Reading a minibinder interface on hydrophobin

A phenylalanine on a strand is the lone aromatic residue at this site on Trichoderma hydrophobin, among leucines, valines and a few charged side chains. An 85-residue minibinder faces it, mainly with helices 1 and 4. All structures and binding effects here are model predictions, and experiments might show otherwise.

Target sequence: MKMNMKVLILTGILTARAVAYDPCPTENQGVALCCRLVSGEVGVDCGFVVGEIANITLFEEACQEDNAVPRCCQDLVLGFGINCTDPVGLDN

Starting binder: QKLTAKAVLKFAFRRMRKRLEGEELEDLKEFYEYAIQEEDEDKLIDIFLDFLDKNPELFETDEGKIFRENLKTLMREIREERRRQ

Computed backbone of the complex, before any changes:
């Protein structure tokens, strides 16, 4: 007896709840950056995130290696993060 | 999470020195050594803003213009924040 297609379907439904984390879902603010300083909507001394950011904790930890905080920006221009906002899941 | 004029100066120097060479790089280094010694934050802001205004050739690219304007905005915000305290 196949264990059953219903069990496989339920397992698939449960794994669908583990949909990949999207830190920067806001249109025009989709660039995930680590910024050492923040001034309003501008990130200062920013760089692209190195490594996987599977959740907000990993995002924060990846940026902490550079003494930085996670931001979601429109663009990165010569170390400036432009038009930035908080990533999804960030506790203040 | 205090943004200071010295932090902005160090950030700007780090980014600019990678894009300059020759006489322009040496002029930047000389300016940096002069400016970084200033302990009066308002005076440092004035010195830096003056440098940005007097050296437009260093920021002629589209990216350079954005960079220059954001540096000016940061310094002005630092000055305004101190006036509120």
């Amino acid at each position: 007896m196949k264990m059953n297609m219903k069990v496989l379907i339920l397992t698939g439904i449960l794994t669908a709840r583990a949909v990949a984390y999207d830190p920067c879902p806001t249109e025009n603010q989709g660039v995930a950056l680590c910024c050492r300083l923040v001034s309003g909507e501008v990130g200062v001394d920013c760089g692209f995130v190195v490594g996987e950011i599977a959740n907000i904790t990993l995002f924060e930890e990846a940026c902490q290696e550079d003494n930085a905080v996670p931001r979601c920006c429109q663009d990165l221009v010569l170390g400036f993060g432009i038009n930035c906002t908080d990533p999804v899941g960030l506790d203040n | 999470q205090k943004l200071t004029a010295k932090a902005v100066l160090k950030f700007a120097f780090r980014r600019m020195r990678k894009r300059l060479e020759g006489e322009e790089l040496e002029d930047l280094k000389e300016f940096y050594e002069y400016a970084i010694q200033e302990e009066d934050e308002d005076k440092l802001i004035d010195i830096f803003l003056d440098f940005l205004d007097k050296n437009p050739e260093l920021f002629e690219t589209d990216e350079g213009k954005i960079f220059r304007e954001n540096l000016k905005t940061l310094m002005r915000e630092i000055r305004e924040e101190r006036r509120r305290q």

Every substitution is in the binder. Each variant is made from, and compared with, the parent sequence, meaning the best design so far.

1. Q: Binder F11 in helix 1 packs against target V44, D45, G79 and F80. In helix 4, F67 contacts target L78 and F80, and L71 contacts F80. Do F11Y, F67M and L71Q together leave predicted affinity intact? A: No, it drops sharply, and no reliable bound arrangement emerges. All three alter the nonpolar surroundings of F80, but their effects cannot be separated.

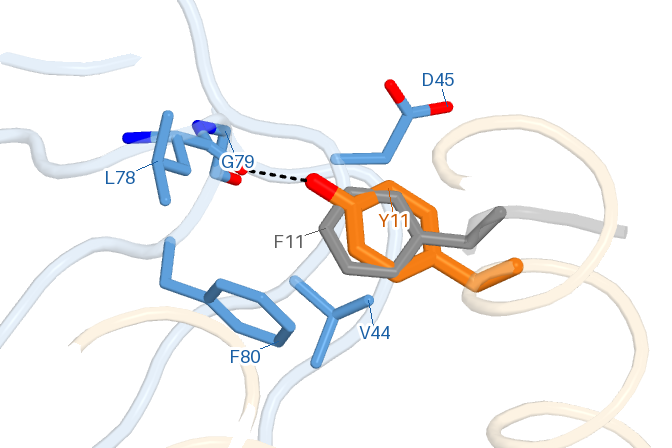
F11Y near target V44, D45 and F80, with the old side chain gray, the new one orange and target residues blue. Only one of the repeated predictions is pictured each time, with dashes for its possible hydrogen bonds; the text counts only contacts that most of the models share.

2. Q: Binder E63 in helix 4 lies against target V77 and L78. True or false: E63Y is predicted to favor binding. A: False; it strongly disfavors binding, leaving the binder's placement uncertain. A bulky ring may not fit here.

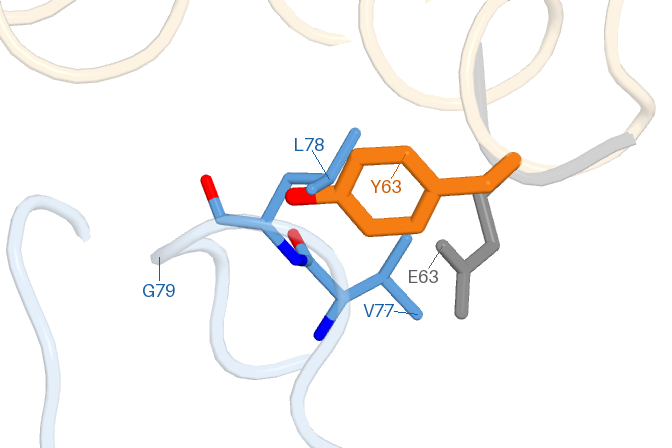
E63Y, overlaid on the parent's pose, near target V77, L78 and G79.

3. Q: Binder L3, in the N-terminal loop, packs against target L37. Is L3R predicted to be an improvement? A: No, it is a large step backward, with no dependable model of the complex. A charged group is probably a poor partner for this greasy surface.

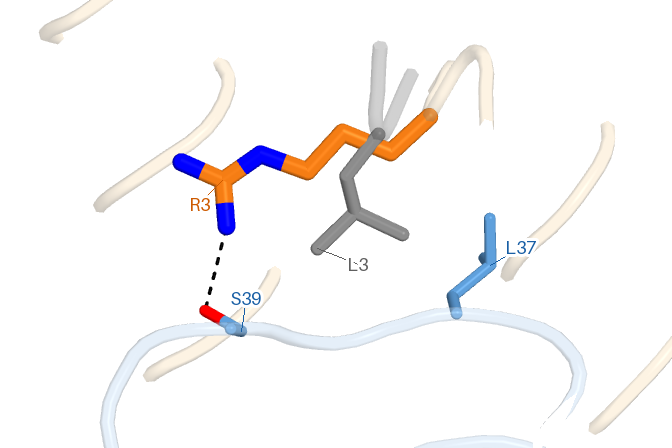
L3R beside target L37 and S39.

4. Q: Binder R19 in helix 1 rests on target L78. Does R19K show enhanced predicted affinity? A: No, it is greatly diminished, and the docking becomes uncertain. Lysine keeps the charge and a long aliphatic stem, so the contacts do not explain the loss.

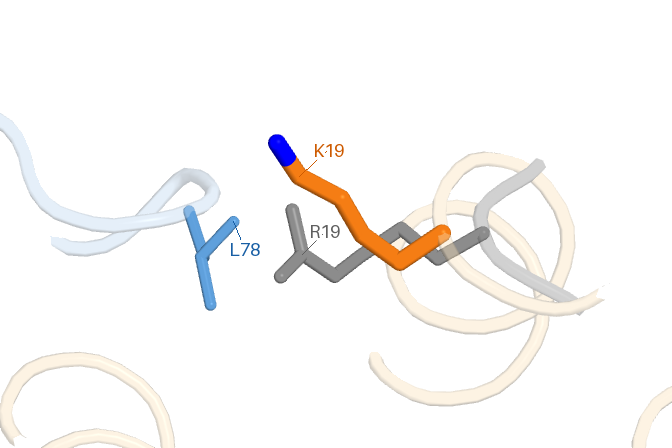
R19K beside target L78.

5. Q: Binder V8 in helix 1 has no lasting contact with the target. Does V8L disrupt the modelled association? A: No, it promotes it. L8 reaches target F80, although binder L74 loses contact with target V44. The longer side chain plausibly covers more of the aromatic ring. V8L is carried forward.

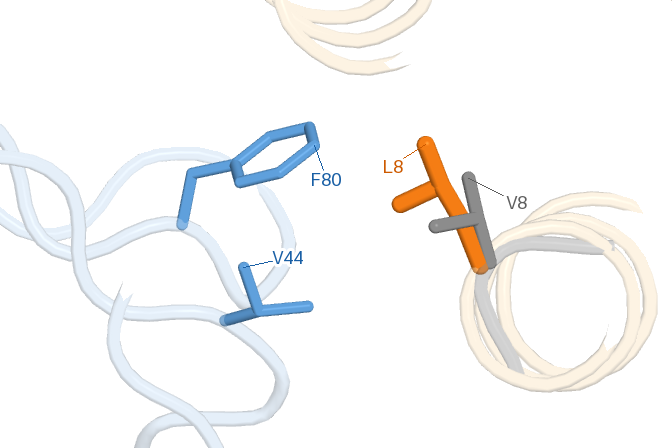
V8L with target V44 and F80.

6. Q: Binder R15 in helix 1 forms a salt bridge with target D45 and packs against L78. Does R15Q leave predicted affinity intact? A: It actually rises greatly. Q15 keeps the L78 contact but gives up the salt bridge, and binder R14 now approaches the like charge of target R36. These contacts do not explain the gain, though with R14 already pairing with D45, a second arginine may be unnecessary. R15Q is kept.

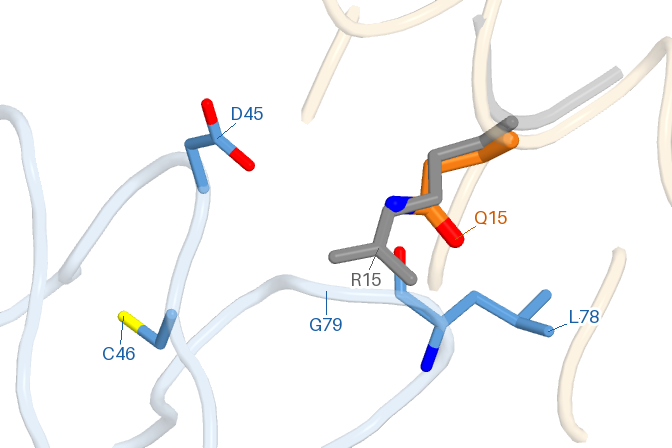
R15Q near target D45, L78 and G79.

7. Q: Binder K2 in the loop grazes target L37, L8 packs against F80, and I66 in helix 4 against V77. True or false: K2N, L8I and I66V together are predicted to favor binding. A: False; they disfavor it. N2 has no stable contact, I8 leaves F80 and only brushes V44, and V66 still meets V77. Losing the F80 contact is a plausible cause, but no substitution is isolated.

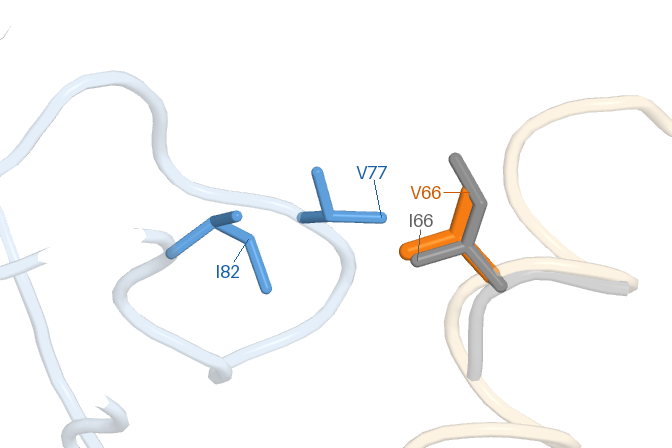
I66V near target V77 and I82.

8. Q: Binder L3 contacts target L37, while G64 and E77 in helix 4 only skim target L78 and S39, respectively. Is the variant with L3Y, G64A and E77M a predicted improvement? A: No, it is far worse, and its binding mode is unresolved. Given L3R, position 3 is a suspect, but either of the others could contribute.

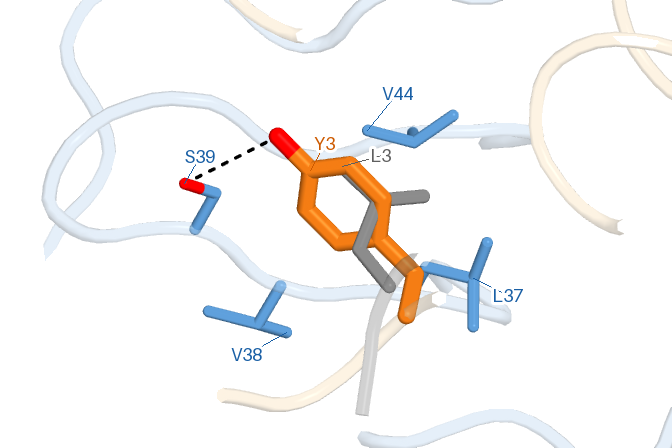
L3Y near target L37, S39 and V44.

9. Q: Binder L3 meets target L37, F11 spans V44, D45, G79 and F80, and R19 meets L78. Do L3D, F11I and R19I together enhance predicted affinity? A: No, it is greatly diminished, with no trustworthy bound structure. The variant puts a charge by a leucine and removes a broadly packed ring, though the blame cannot be apportioned.

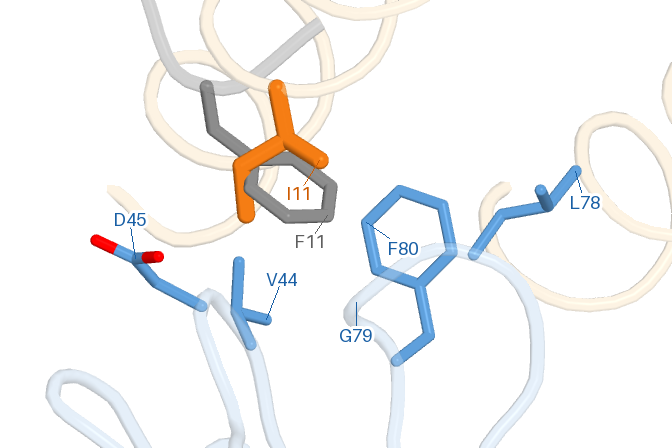
F11I among target V44, D45, G79 and F80.

10. Q: Binder A7 in helix 1 makes only glancing contact with target L37. Does A7I disrupt the modelled association? A: No, association is promoted. I7 still only grazes L37, so the contacts offer little explanation, although a larger nonpolar side chain may shelter this edge better. A7I joins the parent sequence.

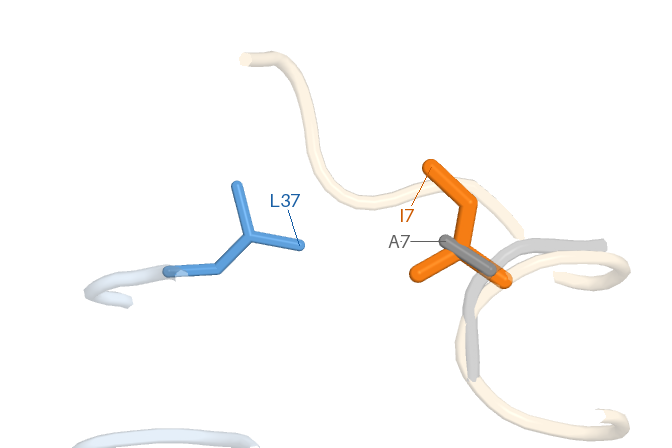
A7I beside target L37.

11. Q: Binder Q15 packs against target L78. Does Q15L leave predicted affinity intact? A: No, it falls steeply, even though L15 also packs against L78. With glutamine outperforming both arginine and leucine, this spot near target D45 seems to suit a neutral side chain with a polar tip.

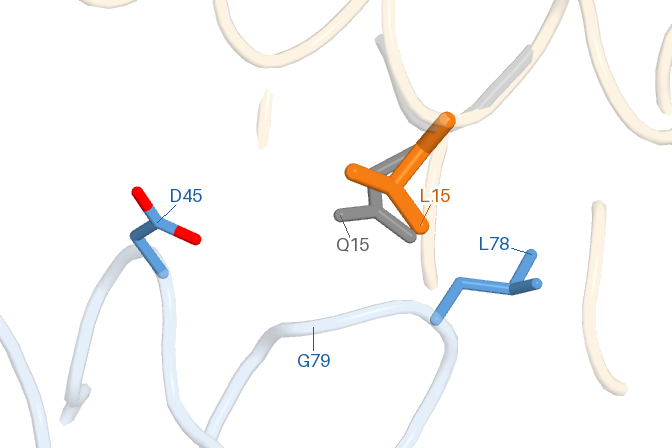
Q15L near target D45, L78 and G79.

12. Q: Binder F67 lies against target L78 and F80. True or false: F67M alone is predicted to favor binding. A: False; it disfavors binding. M67 reaches both residues, but a flexible chain probably fills the space less well than a flat, rigid ring.

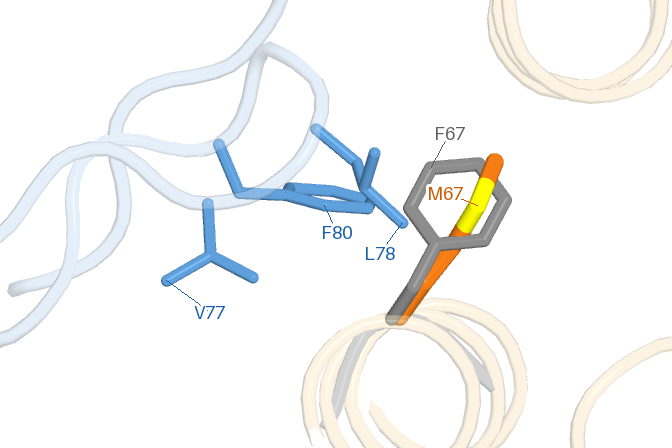
F67M with target V77, L78 and F80.

13. Q: Binder F11 covers target V44, D45, G79 and F80. Is F11R predicted to improve on the parent sequence? A: No, it is a major setback, and the binder finds no convincing placement. Arginine could in principle pair with D45, but probably cannot replace the ring's packing on V44 and F80.

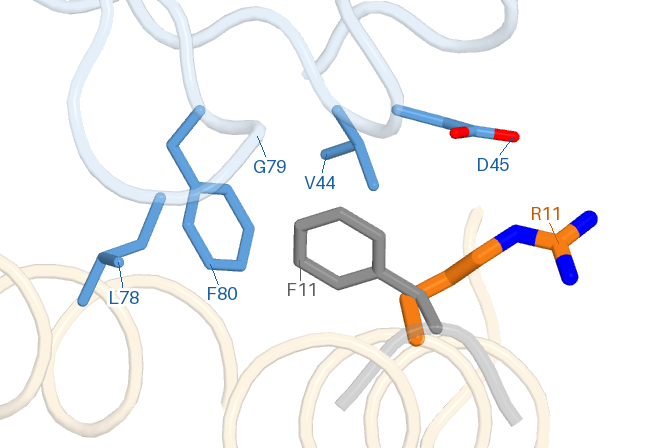
F11R among target V44, D45, G79 and F80.

14. Q: Binder E63 touches target V77 and L78. Does E63D show enhanced predicted affinity? A: No, it is comparable. D63 keeps both contacts, while binder L3 loses its contact with target L37. Position 63 apparently accepts a shorter acid much more readily than tyrosine. The parent sequence stays.

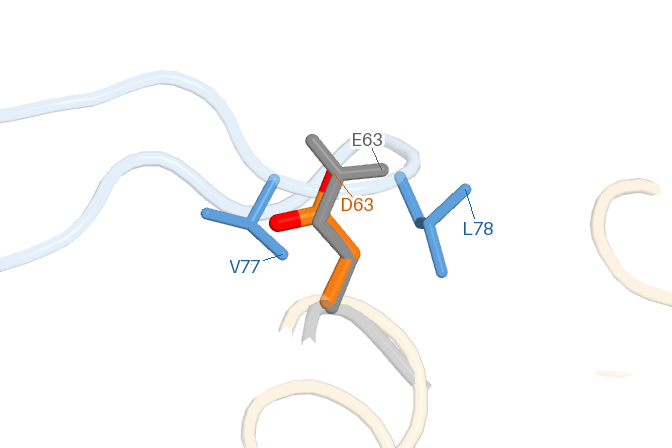
E63D beside target V77 and L78.

15. Q: Binder E77, hydrogen-bonded to target S39 in the starting design, only brushes it in the parent sequence. Does E77D disrupt the modelled association? A: No, association is essentially unaffected. D77 makes no persistent target contact, suggesting that this peripheral interaction contributes little. The substitution is not kept.

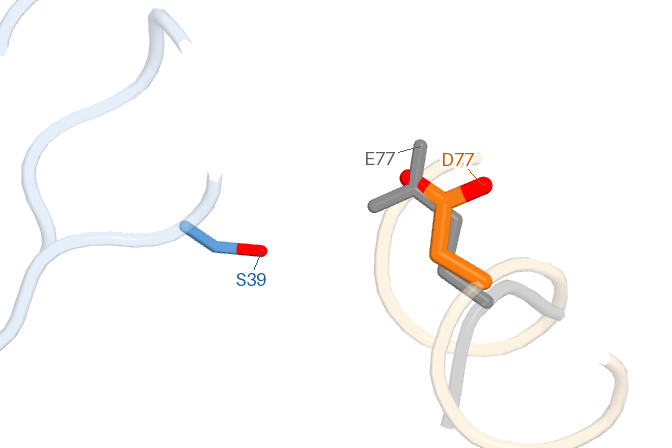
E77D near target S39.

16. Q: Binder L3 sits against target L37. Does L3N leave predicted affinity intact? A: No, it drops heavily, and the bound geometry is undetermined. Asparagine is neutral and close to leucine in size, so this result and L3R together suggest a need for nonpolar character.

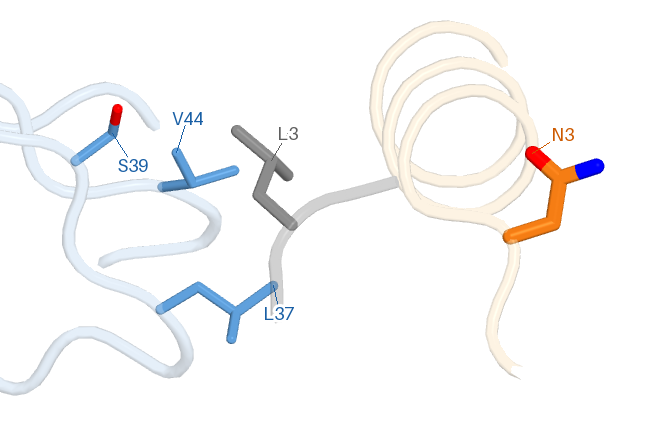
L3N, overlaid on the parent's pose, near target L37, S39 and V44.

17. Q: Binder K2 lightly touches target L37. True or false: K2L is predicted to favor binding. A: False; binding is about the same. L2 touches L37 just as lightly, and probably buries too little surface to matter. K2 is retained.

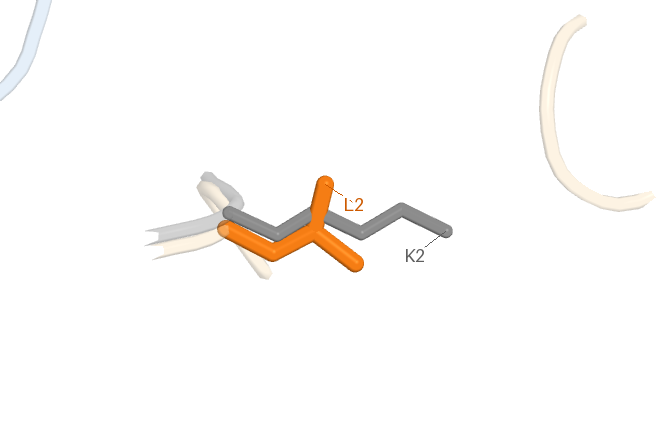
K2L, with no target residue close enough to be drawn.

18. Q: Binder F11 contacts target V44, D45, G79 and F80. Is F11L a predicted improvement? A: No, it is much worse. L11 keeps only the D45 contact. Being hydrophobic seems insufficient here, since the ring's breadth is likely what spans the patch.

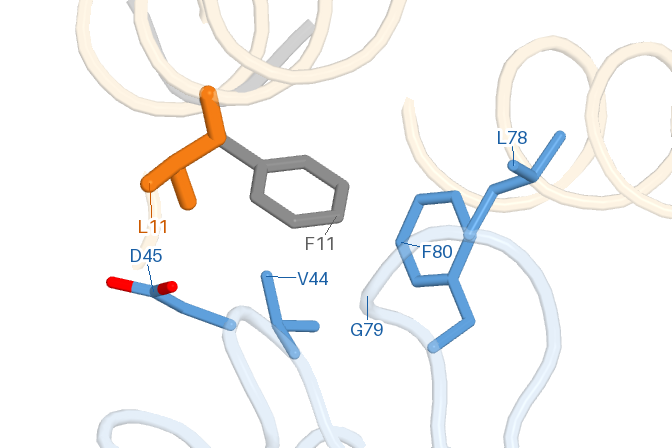
F11L among target V44, D45, G79 and F80.

19. Q: Binder R19 rests on target L78. In helix 4, N70 packs against target F80, and T73 has no regular target contact. Do R19E, N70V and T73K together enhance predicted affinity? A: Yes, it is enhanced. E19 still meets L78, V70 packs against both V42 and F80, K73 forms a salt bridge with target E41, and binder L74 gains contact with V42. Wider nonpolar packing and the new ion pair plausibly help, but no single substitution can take the credit. All three are carried forward.

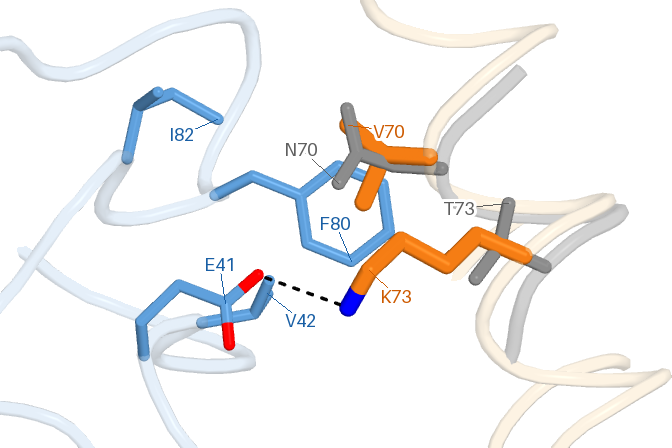
N70V and T73K near target E41, V42, F80 and I82.

This last variant is the best design overall, carrying A7I, V8L, R15Q, R19E, N70V and T73K. Its interface is modelled with confidence, and it is predicted to bind far better than the starting design.

Final binder: QKLTAKILLKFAFRQMRKELEGEELEDLKEFYEYAIQEEDEDKLIDIFLDFLDKNPELFETDEGKIFREVLKKLMREIREERRRQ

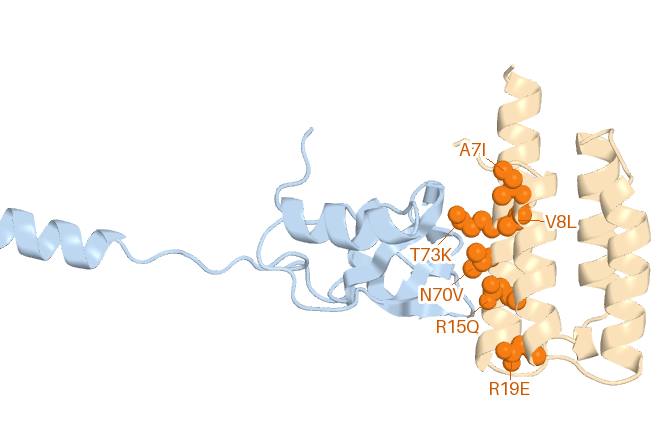
The final complex, with the target pale blue, the binder pale orange and side chains that differ from the start as orange spheres.

The predictions favor a binder that surrounds target F80 with nonpolar side chains, here L8, F11, F67, V70, L71 and L74, with V70 and L74 also covering target V42. Phenylalanine is preferred at binder positions 11 and 67, leucine over valine at 8, and isoleucine over alanine at 7. Position 3 favors leucine, which rests on target V44 in the final model.

Around that core, the predictions favor neutral, polar glutamine at 15 and accept either acid at 63, both beside target L78, while binder I66 covers target V77. Binder R14 and K73 pair with target D45 and E41, though neither is tested alone. Positions 2 and 77 tolerate the single substitutions tried. The changes to avoid are removing the ring at 11 or 67, making position 3 polar, and placing arginine or leucine at 15, tyrosine at 63 or lysine at 19.